A binder for this site on a bacterial putative nucleotidyltransferase faced a mixed surface. Exposed aromatic and aliphatic side chains, which gain from being covered, lay beside carboxylates, which are costly to remove from water without a polar partner.

The target sequence was: MATETAIPGLSAELTSQLREELAKHPAISKAILFGSRAKGNFRPNSDIDLCLIAPELSFNEYLQVADAIDEILFPYSVDLILAHQVENPDVMEHIERVGVVVFQRLPNAG

The starting design, a 73-residue minibinder, was: NELEKGLSKEEKISFLTARFMRKVRAIISYEEYVKRKLKNDKEALKEKFKEIEEALKKQVEKFLNKLKEVLKQ

All structures and binding outcomes here were computed predictions, not measurements. Each step altered the working design, meaning the best so far. Binder residues are given by position, and a name such as F74 belongs to the target unless marked otherwise.

Step 1 combined E to Y at position 4, in the loop against F74, with A to E at position 26, in helix 1 against Y62. The pair made predicted binding far worse. The new ring reached P75, while the glutamate still met Y62. Crowding a charge against that aromatic residue may have been costly, but neither substitution was tested alone.

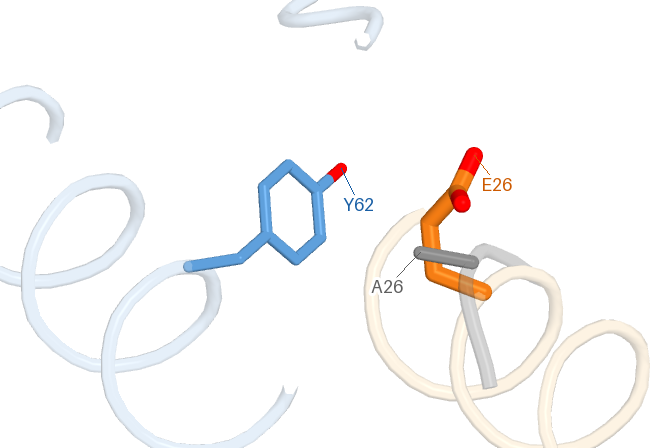
A to E at position 26 is shown beside Y62, with the old side chain gray, the new one orange and target residues blue. Dashes in these pictures mark polar contacts in a single prediction; a bond that most other predictions lack is treated as absent in the text.

Step 2 changed A to S at position 55, in helix 2, where alanine grazed F59, N60 and L63. The variant was expected to bind about as strongly. Serine only brushed L63, apparently too short to engage the patch.

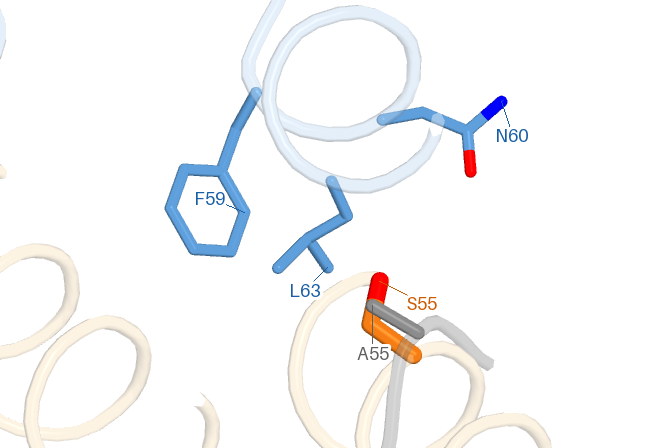
A to S at position 55 is shown with target F59, N60 and L63.

Step 3 paired N to L at position 1 with Q to R at position 59. The loop asparagine had hydrogen-bonded to the F74 backbone, and the helix 2 glutamine to D67. Modelled binding was much like the working design's. Leucine made no lasting contact, and arginine formed a salt bridge with D67; the effects were either small or offsetting.

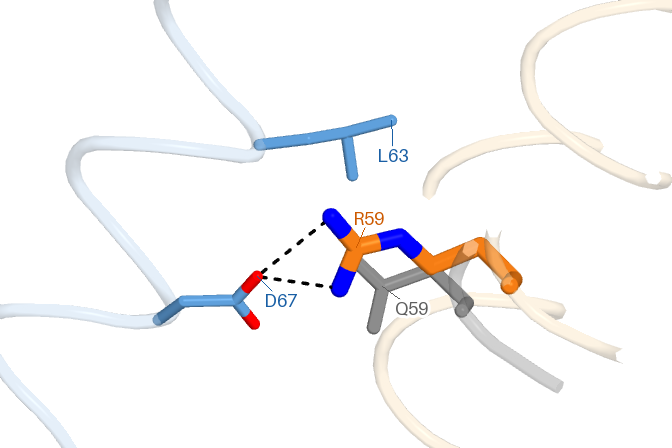
Q to R at position 59 is shown with target L63 and D67.

Step 4 substituted I to F at position 27, in helix 1 against F59. Predicted binding was essentially unchanged. The ring touched both F59 and L63, but isoleucine perhaps already supplied enough nonpolar cover.

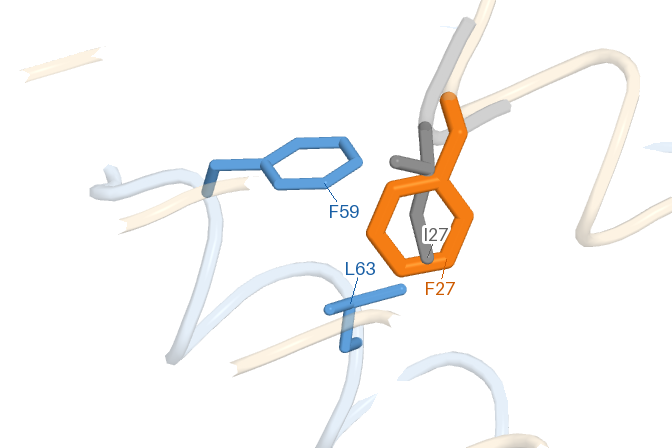
I to F at position 27 is shown with target F59 and L63.

Step 5 made Y to F at position 33 and R to A at position 36, both in helix 1. Tyrosine had rested on H84 and Q85, and arginine had paired with E87. Computed binding roughly paralleled the working design's. Of those contacts only Q85 remained, suggesting that the hydroxyl and this salt bridge contributed little.

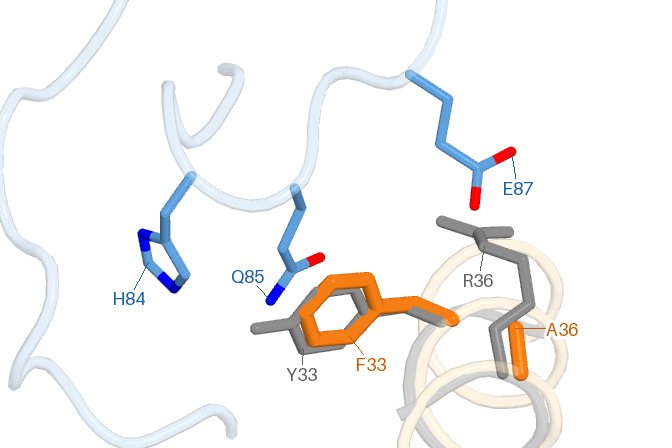
Y to F at position 33 and R to A at position 36 are shown with target H84, Q85 and E87.

Step 6 joined N to Y at position 1, the F74 backbone's partner, with A to Q at position 55, at the edge of F59, N60 and L63. Together they worsened predicted binding. Tyrosine found no stable partner, while glutamine hydrogen-bonded to N60 and lay against L63. Binder R22 gained a bond to the V78 backbone, but binder R19 lost its salt bridge with D70, which may have outweighed the gains.

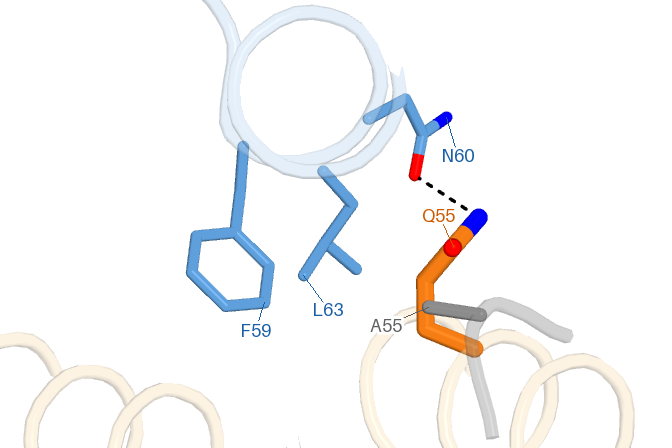
A to Q at position 55 is shown with target F59, N60 and L63.

Step 7 changed Y to W at position 30, in helix 1 against F59. The variant was expected to bind less strongly. Tryptophan spread over S58, F59, Y62, L82 and Q85, and binder R22 gained polar contacts, while binder K23 left A66. The larger ring may have shifted the fit, though the contacts did not clearly explain the loss.

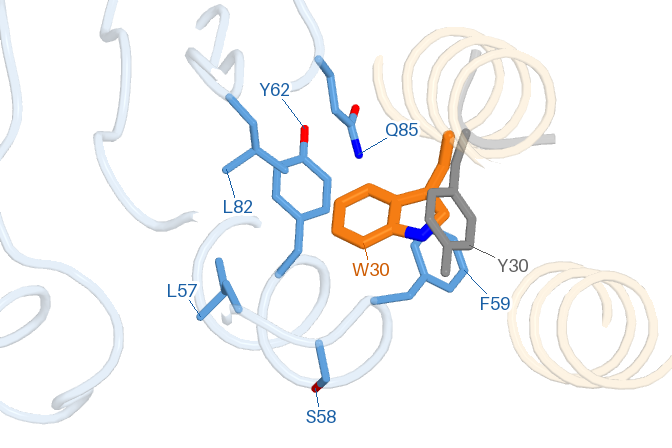
Y to W at position 30 is shown with target residues including F59, Y62, L82 and Q85.

Step 8 substituted E to Y at position 51, in helix 2, where glutamate skimmed F59 and N60. The model indicated looser binding. Tyrosine leaned on N60 and hydrogen-bonded to its backbone, and binder R22 paired with D79. These added contacts left the decline unexplained.

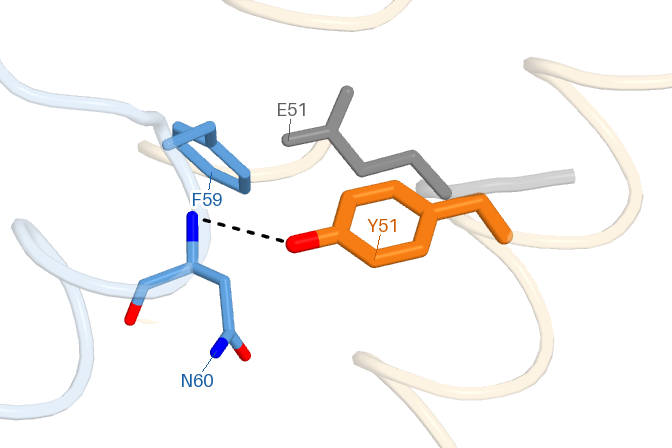
E to Y at position 51 is shown with target F59 and N60.

Step 9 made R to F at position 22 and K to H at position 23, in helix 1. Arginine had lightly touched S77, V78 and D79; lysine had lain on A66 and formed salt bridges with D67 and D70. Predicted binding was severely impaired. Phenylalanine met S77, and histidine kept A66 and hydrogen-bonded to D70, but the salt bridges vanished. Removing two positive charges beside acidic residues was the likely cost.

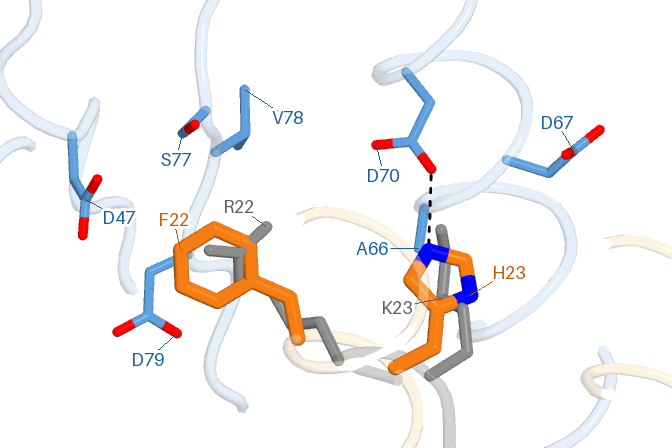
R to F at position 22 and K to H at position 23 are shown with target residues including D67, D70, S77 and D79.

Step 10 combined N to Q at position 1 with R to N at position 36, whose original residues held the F74 backbone and E87, respectively. Computed binding stayed about level. Glutamine made no persistent contact and asparagine scarcely reached E87, again suggesting that both interactions were dispensable.

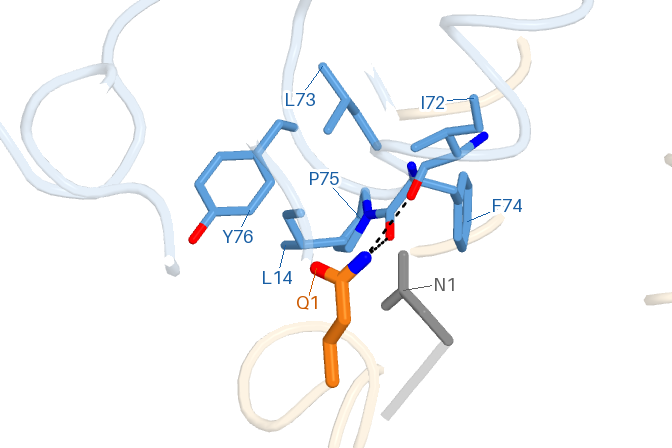
N to Q at position 1 is shown near target L73, F74 and P75, with the old binder laid onto the new pose.

Step 11 changed K to M at position 23, the partner of D67 and D70. This made little difference to predicted binding. Methionine settled against L63 and A66, while binder R22 engaged S77 and the V78 backbone. These contacts may have compensated for the lost salt bridges, so losing this charge alone seemed insufficient to explain step 9.

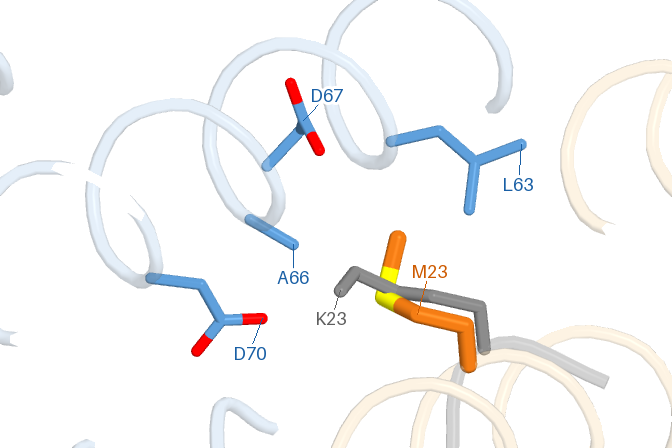
K to M at position 23 is shown with target L63, A66, D67 and D70.

Step 12 substituted Y to V at position 30, against F59. The variant was expected to bind far less strongly. Valine still touched F59, as binder I52 and A55 now did. Taken with step 7, this suggested a size preference, with valine covering too little and tryptophan needing too much room.

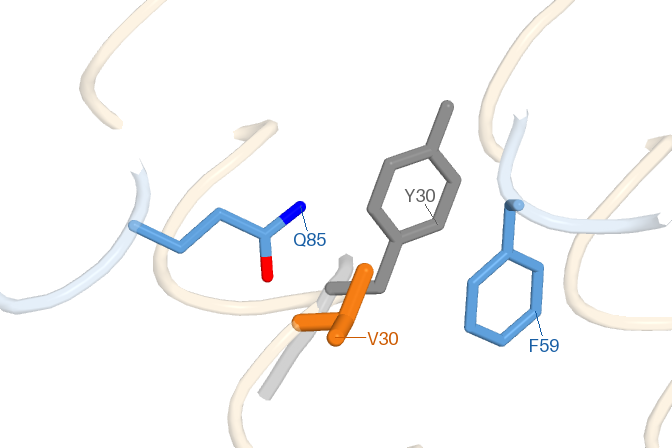
Y to V at position 30 is shown with target F59 and Q85.

Step 13 paired K to R at position 23, which bridged D67 and D70, with A to F at position 55, which only grazed F59, N60 and L63. The model indicated tighter binding, and this became the working design. Arginine kept the salt bridges and hydrogen-bonded to the A66 backbone, phenylalanine packed against F59, N60 and L63, and binder R36 reached the Q85 backbone. Arginine's extra hydrogen-bond donors and the ring's nonpolar surface could both have helped; their shares were not separated.

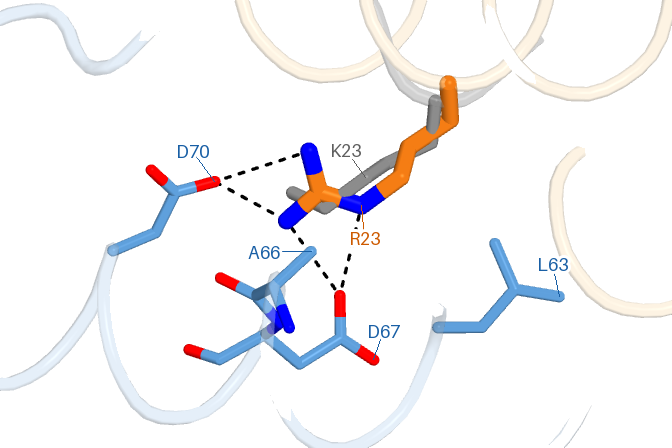
K to R at position 23 is shown with target L63, A66, D67 and D70.

Step 14 made F to Y at position 15, in helix 1 against F74 and P75, and A to G at position 26, against Y62. Predicted binding was about unchanged. Tyrosine preserved the ring's contacts, while glycine left Y62 and just brushed F59. The alanine's contact apparently mattered little, unless tyrosine offset its loss.

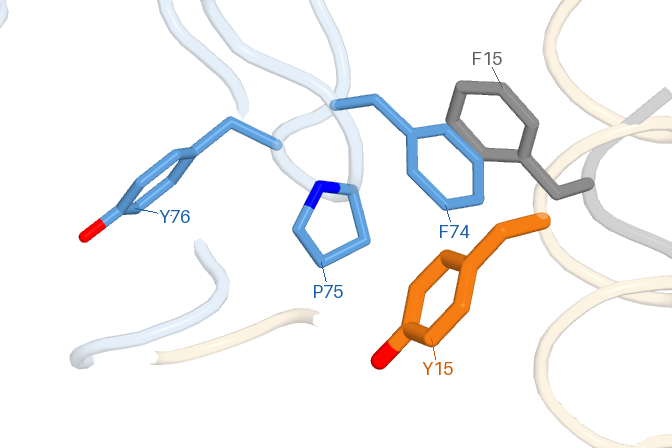
F to Y at position 15 is shown with target F74, P75 and Y76.

Step 15 changed A to I at position 26, facing Y62. In computed binding, the variant underperformed the working design. Isoleucine touched F59 as well as Y62, but its branched bulk probably crowded a close approach between the proteins, consistent with the glutamate and glycine variants.

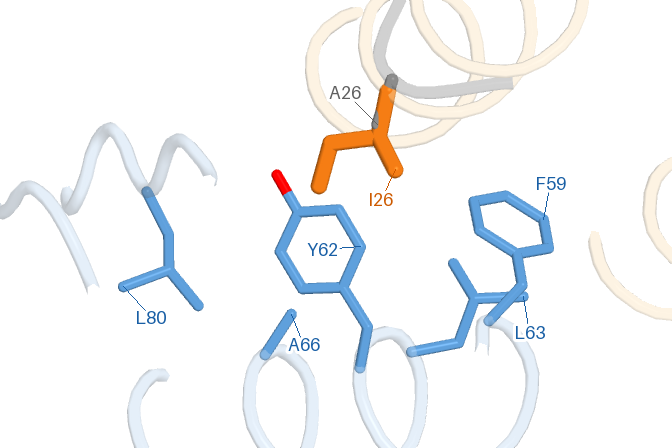
A to I at position 26 is shown with target residues including F59, Y62 and L63.

Step 16 substituted L to R at position 16, in helix 1, where leucine had no regular contact with the target. Predicted binding improved, and the substitution was carried forward. Arginine lay against F74 and took over a salt bridge with E71 from binder R19, while the binder's loop gained contacts along F74, P75 and Y76. Its long, positively tipped side chain plausibly suited an aromatic ring beside a carboxylate.

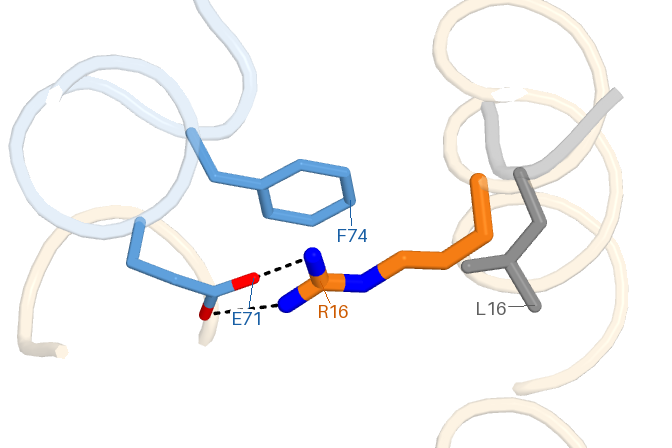
L to R at position 16 is shown with target E71 and F74.

Step 17 combined R to L at position 16, the partner of E71 and F74, with Y to R at position 33, against H84 and Q85. The variant was expected to bind far less strongly. Leucine lost the contacts at position 16, and the new arginine hydrogen-bonded to Q85 but left H84. Binder R22, A26 and R36 also shed contacts. Undoing step 16 probably explained part of the drop, and losing the ring at position 33 may have deepened it.

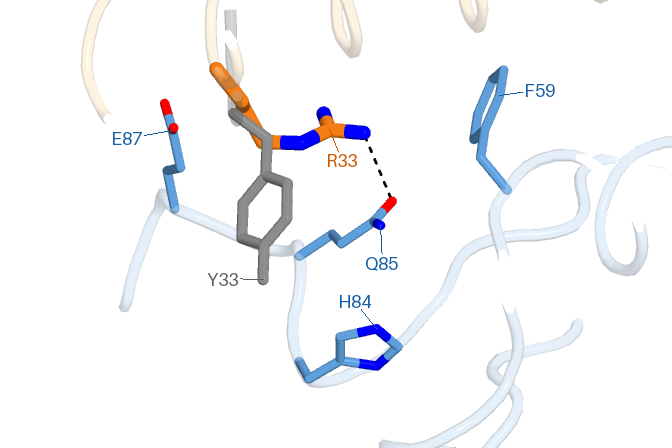
Y to R at position 33 is shown with target F59, H84, Q85 and E87.

The best design came from step 16 and carried L to R at position 16, K to R at position 23 and A to F at position 55. Its predicted binding was far better than the starting design's, and its interface was modelled with confidence.

Its sequence was: NELEKGLSKEEKISFRTARFMRRVRAIISYEEYVKRKLKNDKEALKEKFKEIEEFLKKQVEKFLNKLKEVLKQ

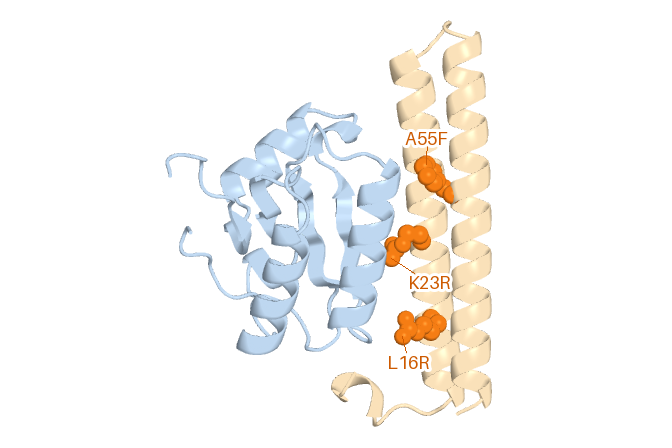
The final complex is shown with the target pale blue, the binder pale orange and the substituted side chains as orange spheres.

Overall, the predictions favored arginines along helix 1 facing the target's acids: position 16 at E71, position 23 at D67 and D70, and position 22 at D47 and D79, with position 19 bonding to the P75 and Y76 backbone. Methionine was tolerated at position 23. Around F59 they favored nonpolar cover, from I or F at position 27, Y at position 30 and F at position 55, the last tested only alongside R at position 23. An aromatic ring at position 15 covered F74 and P75, whereas positions 1 and 36 appeared forgiving.

The predictions argued against enlarging position 26, exchanging the tyrosine at position 30 for W or V, or placing Y at position 51. Paired substitutions also cast doubt on Q at position 55, R at position 33, and removing the charges at positions 22 and 23 together. Extra contacts alone were a poor guide: the favored design matched charge to the acidic patches and side-chain size to the nonpolar ones.